A nanobody against a halobacterial output domain

A methionine on one of the target's helices offers a flexible, greasy side chain to an approaching binder, at a site that mixes nonpolar and acidic residues. The target is a halobacterial output domain-containing protein from Haloferacales, possibly a single domain of it, and the binder is a nanobody. All structures and outcomes here come from prediction, and none from experiment.

Target sequence: MRNSQSRPIGDDECVSDAVMEAVAAASEQSPMALPPLGDSVDMEFVDQLFVPSTTIRSIRFSYAGHDIVLARDQIRVH

Starting nanobody: QVQLQESGGGLVQAGGSLRLSCAASGTIDSNYAMGWYRQAPGKEREFVATIDWGGSTEYADSVKGRFTISRDNAKNTVYLQMNSLKPEDTAVYYCAVRRSGGYYPRYWGQGTQVTVSS

Structure prediction before any mutation:
Amino acid sequence: MRNSQSRPIGDDECVSDAVMEAVAAASEQSPMALPPLGDSVDMEFVDQLFVPSTTIRSIRFSYAGHDIVLARDQIRVH
Amino acid sequence: QVQLQESGGGLVQAGGSLRLSCAASGTIDSNYAMGWYRQAPGKEREFVATIDWGGSTEYADSVKGRFTISRDNAKNTVYLQMNSLKPEDTAVYYCAVRRSGGYYPRYWGQGTQVTVSS
Repeated sequence: MRNSQSRPIGDDECVSDAVMEAVAAASEQSPMALPPLGDSVDMEFVDQLFVPSTTIRSIRFSYAGHDIVLARDQIRVH
Repeated sequence: QVQLQESGGGLVQAGGSLRLSCAASGTIDSNYAMGWYRQAPGKEREFVATIDWGGSTEYADSVKGRFTISRDNAKNTVYLQMNSLKPEDTAVYYCAVRRSGGYYPRYWGQGTQVTVSS
């Protein structure tokens, strides 16, 4: 729990579900018990990370007591 | 960002009906589904119903045949028609938005209280 954790994001996976699952695992909670992700990050900005022509490499934000680094292929939870 | 405002809750006798509405502000398009969840005192929030942009619906088993979800895409509004209400339907009802193909809501409303008296 002291090191950052990296969780890959699958090709067919919903990115917001992946973030919520990663944080739920780190917090030992159900994803349904977490606060809404949209209150912690602009989901339109998150969606732009996955547009093929994007120049955005990663997005950093705080969520449910964790620092999140979200890239196209992985999620890091600190 | 998306903001959700529920309305239509209240007190109703068992066997009665209520219609909930949820107006969404902000950007809602074909990539999003809207739905309803509820939370009774001392319990976890539970799924009630969801409808995607194309009108495909899913329901919790406990409400099938009694509740109907619908949407008006021009108004960015989703409705929950609740018939044959039972005291166990008493809860705060939350409107929610999730990505189509996703499972967990990204946004929640403030909730509206539904109380069904015996």

Numbering runs sequentially along each chain, without an antibody scheme. The methionine is target M32, which lies against binder Y37 and W108 in the framework and Y104 and P105 in the CDR3 loop. Each variant is compared with the parent sequence, the best design up to that point.

The first variant combines Y104L and P105L. Binder Y104 lies against target D17, M20, E21, P31 and M32, with a backbone hydrogen bond to D17, while P105 rests on M32. The pair is predicted to be strongly deleterious. No reliable binding geometry emerges, perhaps because leucine supplies neither the broad ring nor proline's backbone constraint.

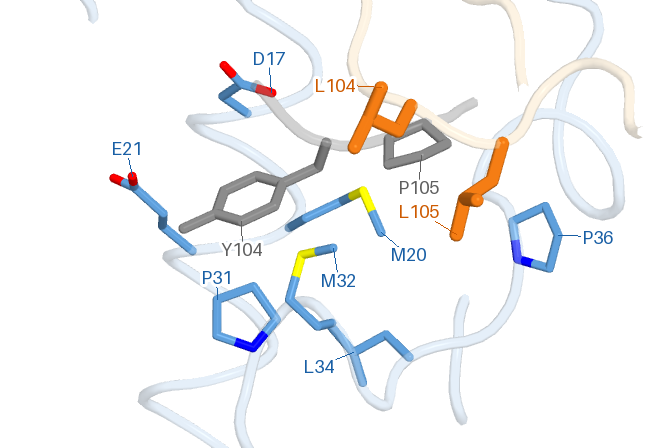
Y104L and P105L near target D17, M20, E21, P31 and M32, with old side chains gray, new ones orange and target residues blue. Only one of the repeated predictions is pictured each time, with dashes for its possible hydrogen bonds; some don't hold up in repeat predictions, and the text doesn't count them.

Y32S alters a CDR1 tyrosine that grazes target D47, and P105K replaces the proline on target M32. Predicted binding is much weaker. The nanobody cannot be placed with confidence; a charge beside methionine may be costly, though either mutation could contribute.

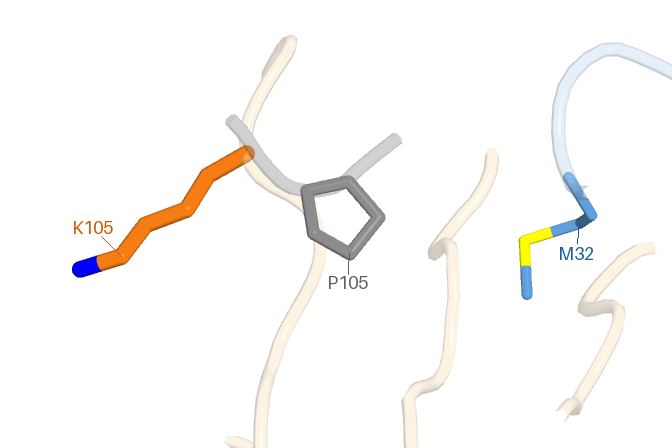
P105K beside target M32.

Y32D and R99D put acids in place of that tyrosine and of a CDR3 arginine resting on target C14. Together they are predicted to be neutral. The nanobody sits differently and neither aspartate keeps a stable contact, so this says little about the original arrangement.

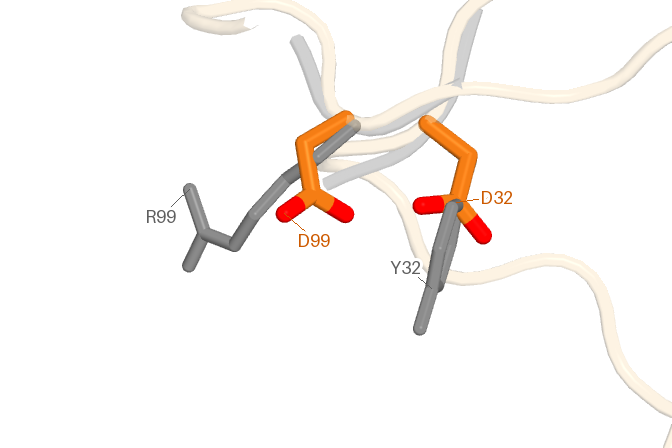
R99D and Y32D, with the old binder laid onto the new pose and no target residue close enough to draw.

Y32W enlarges the ring near target D47, while Y107F removes the hydroxyl from a CDR3 tyrosine lying against target G38 and M43. Predicted binding is weaker. The docking becomes uncertain, leaving no contacts to explain why.

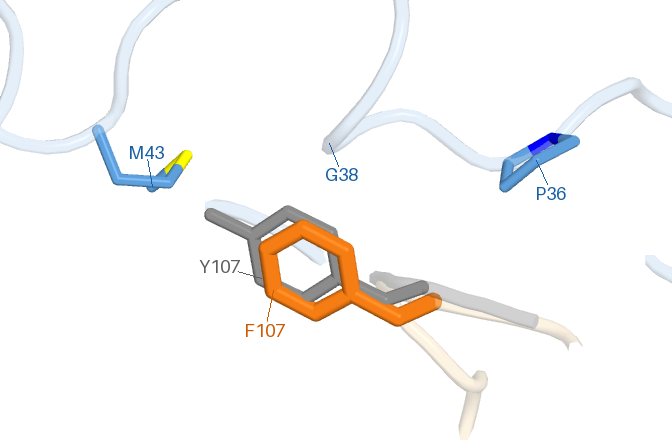
Y107F near target P36, G38 and M43.

G101D gives a side chain to a CDR3 glycine that only brushes target C14. The prediction is essentially unchanged. Aspartate makes the same marginal contact, suggesting a position at the edge of the interface.

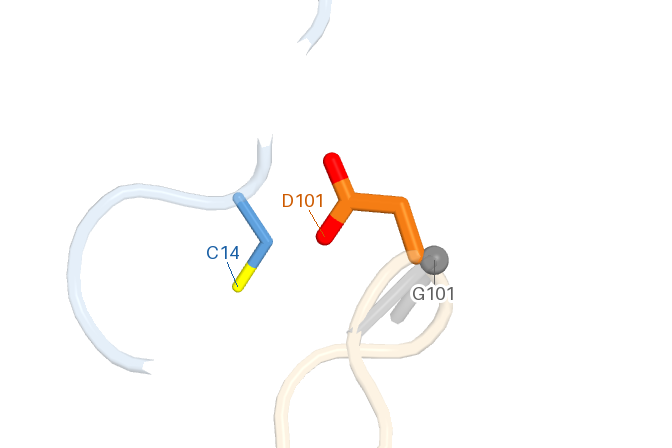
G101D beside target C14.

T27R replaces a CDR1 threonine hydrogen-bonded to target E44, and Y107R replaces the ring on target G38 and M43. This variant is predicted to be deleterious. Binder R107 gains a salt bridge to D39 and a hydrogen bond to the G38 backbone, but leaves M43. Binder R27 finds no lasting partner, and Q1 loses its hydrogen bond to the target V41 backbone. The new polar contacts apparently do not repay the losses.

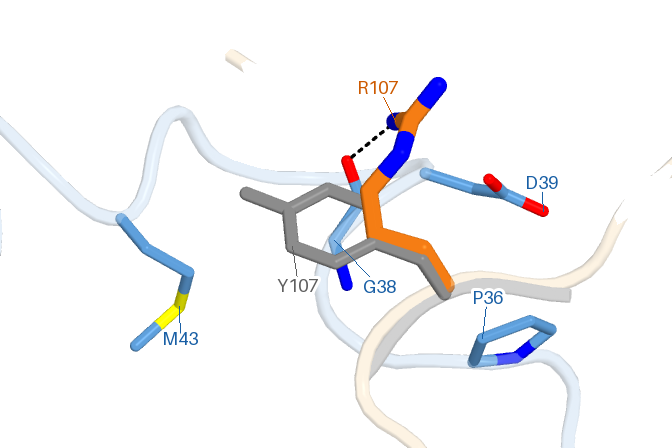
Y107R among target P36, G38, D39 and M43.

T27R, again replacing the partner of target E44, now accompanies Y104W, at the ring that spans target D17, M20, E21, P31 and M32. The pair is predicted to be beneficial and becomes the parent sequence. Binder W104 keeps the tyrosine's contacts and adds a hydrogen bond to E21, while R27 has no stable contact. Binder R45 reaches target M32 as P105 eases away, and binder R106 gains a backbone hydrogen bond with target L37. A larger ring bearing an NH donor plausibly suits this greasy patch with its acidic rim, though neither mutation is tested alone.

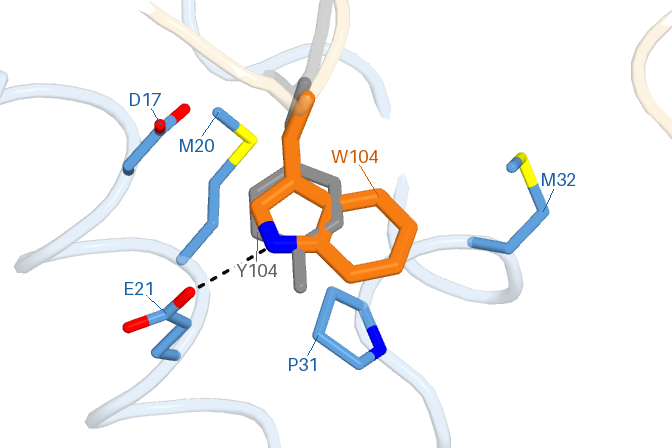
Y104W against target D17, M20, E21, P31 and M32.

R106W changes a CDR3 arginine that hydrogen-bonds to target S16, lies against S16 and M43, and pairs backbone to backbone with L37 and G38. Predicted binding is stronger, and the mutation is carried forward. Tryptophan gives up the S16 hydrogen bond but keeps the backbone pairing and extends its packing to M20, L37 and G38. Binder R99 also forms a salt bridge with target D47. This largely nonpolar spot probably prefers a hydrophobic side chain to a charged one.

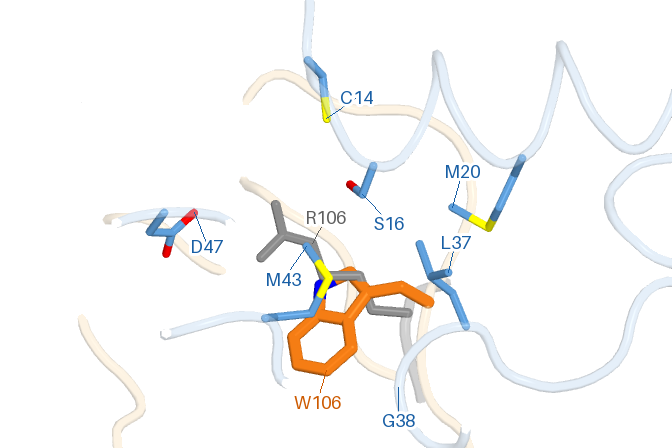
R106W among target S16, M20, L37, G38, M43 and D47.

P105E and Y107P flank that tryptophan, where the proline lightly touches target M20 and M32 and the tyrosine lies on P36 and G38. The combination is predicted to be strongly deleterious. No dependable complex results. Moving a proline along the loop could disturb the backbone pairing, and glutamate seems a poor neighbor for methionines.

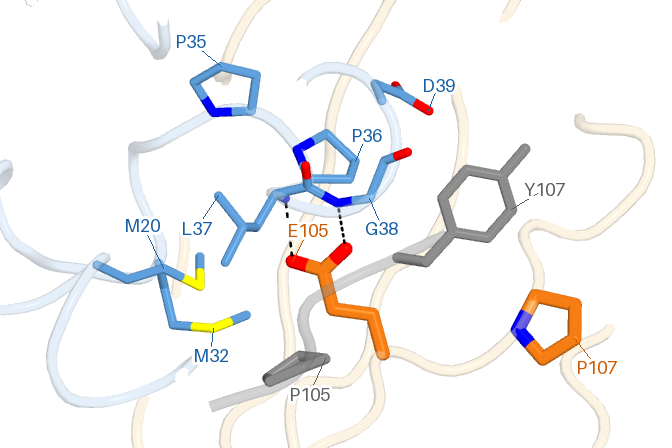
P105E and Y107P near target M20, M32, P36 and G38.

Y103R changes a CDR3 residue whose backbone hydrogen-bonds to target D17, and W106M replaces the ring against target S16, M20, L37, G38 and M43. Predicted binding is stronger, making this the new parent sequence. Both positions keep their backbone bonds. Binder M106 packs against S16, L37 and M43, and R99 now reaches M43 too. Flexible methionine may fit more comfortably, or arginine may complement the acidic surface; the two effects cannot be separated.

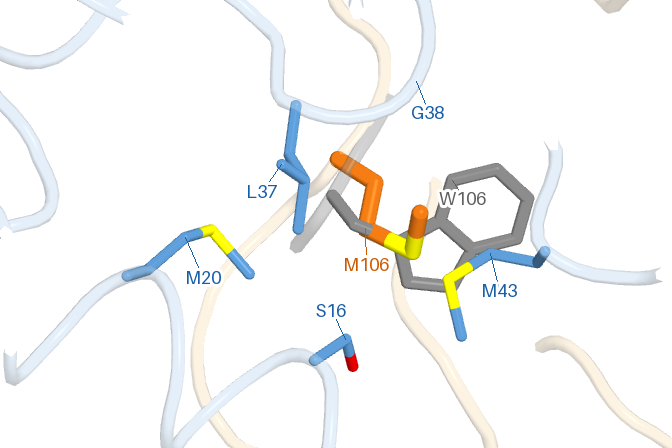
W106M among target S16, M20, L37, G38 and M43.

G101W and R103F introduce rings at the glycine skimming target C14 and at the backbone partner of target D17. The net effect is predicted to be neutral. Binder W101 settles on C14 and F103 retains the backbone bond, which needs no particular side chain. Binder Q1 gains a hydrogen bond to the target G38 backbone while M106 loses contact with target L37, so gains and losses may cancel.

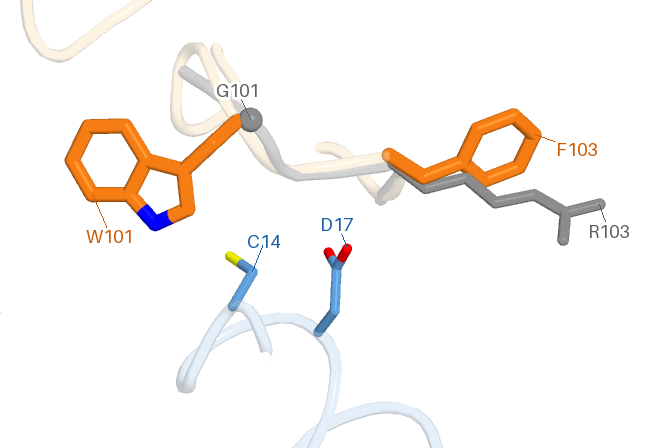
R103F and G101W near target C14 and D17.

P105Y alone replaces the proline in light contact with target M20 and M32. Predicted binding is far weaker. With no trustworthy placement the reason is an inference, but proline likely holds the loop's shape in a space that suits few other side chains. A residue can matter while touching very little.

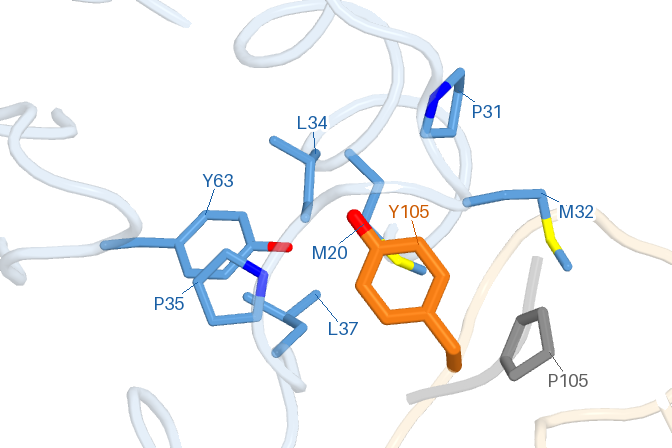
P105Y laid onto the earlier design's pose, near target M20, P31, M32, L37 and Y63.

G101N returns to the glycine at the fringe of target C14. It is predicted to be neutral. Asparagine rests on C14 and binder Q1 hydrogen-bonds to the target G38 backbone, but these peripheral additions seem to count for little.

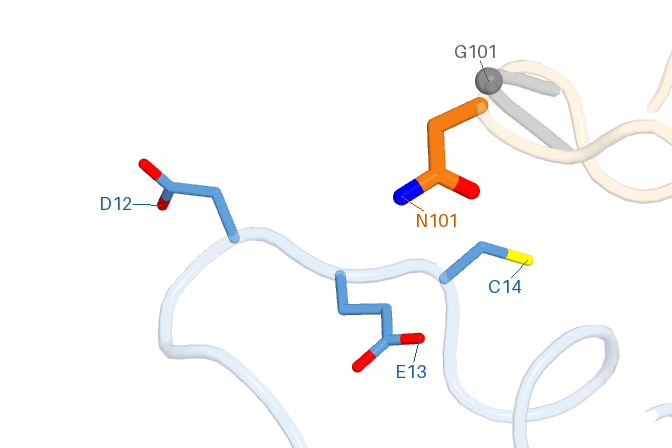
G101N near target D12, E13 and C14.

P105D and Y107D replace the proline near target M20 and M32 and the tyrosine on target G38. The predicted effect is severely deleterious. The complex is no longer well defined, plausibly because the loop loses its constraint and brings negative charge to an acidic surface.

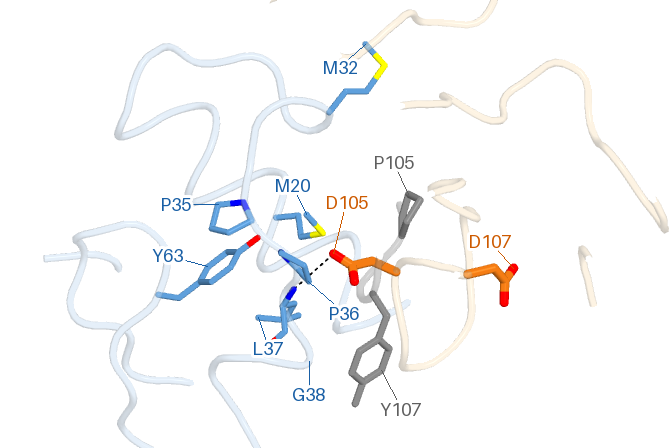
P105D and Y107D near target M20, M32, P36, G38 and Y63.

Y32I changes the CDR1 tyrosine, now grazing target M43, while R103Y restores the original residue at the backbone bond to target D17. Predicted binding is weaker. That bond survives, binder I32 has no stable contact, and R27 gains a salt bridge to target E44. The contacts do not explain the decline.

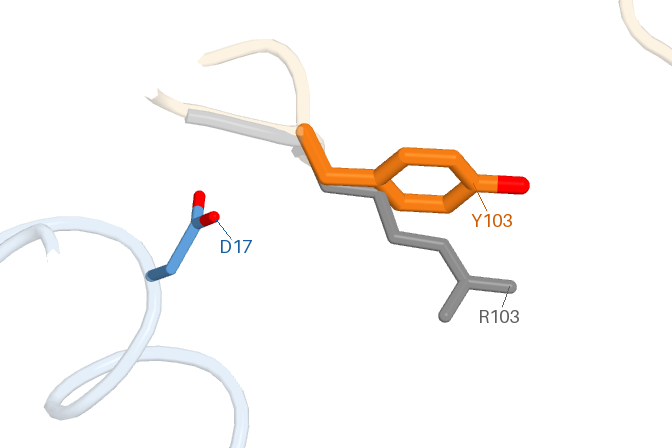
R103Y beside target D17.

G101V and Y107T put branched side chains at the glycine by target C14 and the tyrosine on target G38. The pair is predicted to be deleterious. Binder V101 contacts C14, but T107 only brushes target P36; binder R99 loses target M43, and M106 loses target L37. Since other changes at position 101 are tolerated, the missing ring is the likelier cause, though it is not isolated.

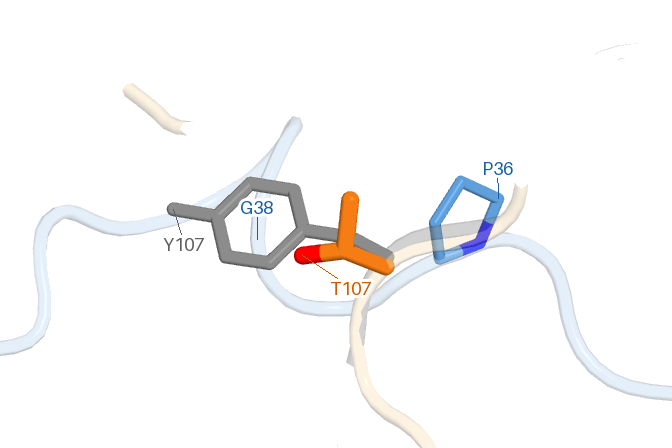
Y107T near target P36 and G38.

The best design overall carries T27R, Y103R, Y104W and R106M, the methionine arriving by way of tryptophan. Its predicted binding is much stronger than the starting nanobody's, and its interface is modelled with confidence.

Final nanobody: QVQLQESGGGLVQAGGSLRLSCAASGRIDSNYAMGWYRQAPGKEREFVATIDWGGSTEYADSVKGRFTISRDNAKNTVYLQMNSLKPEDTAVYYCAVRRSGGRWPMYWGQGTQVTVSS

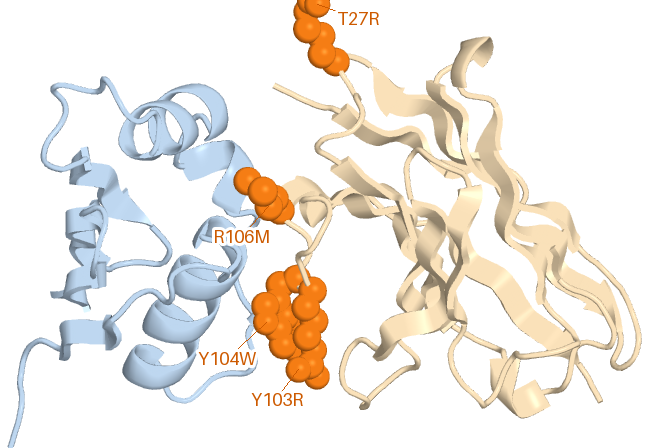
The whole final complex, with the target pale blue, the binder pale orange and side chains that differ from the start as orange spheres.

The predictions favor a binder that surrounds target M32 with framework Y37, R45 and W108 and lets CDR3 carry most of the remaining interface. Binder position 104 suits a large aromatic, preferably tryptophan, covering target M20, P31 and M32 and hydrogen-bonding to E21. Position 106 suits a hydrophobic side chain, such as methionine, against target S16, L37 and M43. Beneath the side chains, backbone hydrogen bonds join binder 103 and 104 to target D17, and binder 106 to target L37 and G38. Binder R99 supplies a salt bridge to target D47, while position 101 offers little to gain.

The predictions also favor keeping binder P105, whose every replacement is strongly deleterious, and Y107, whose replacements all fare worse, although always alongside another mutation. They argue against acids at these two positions, and against trading the loop's shape and central packing for extra contacts at the rim.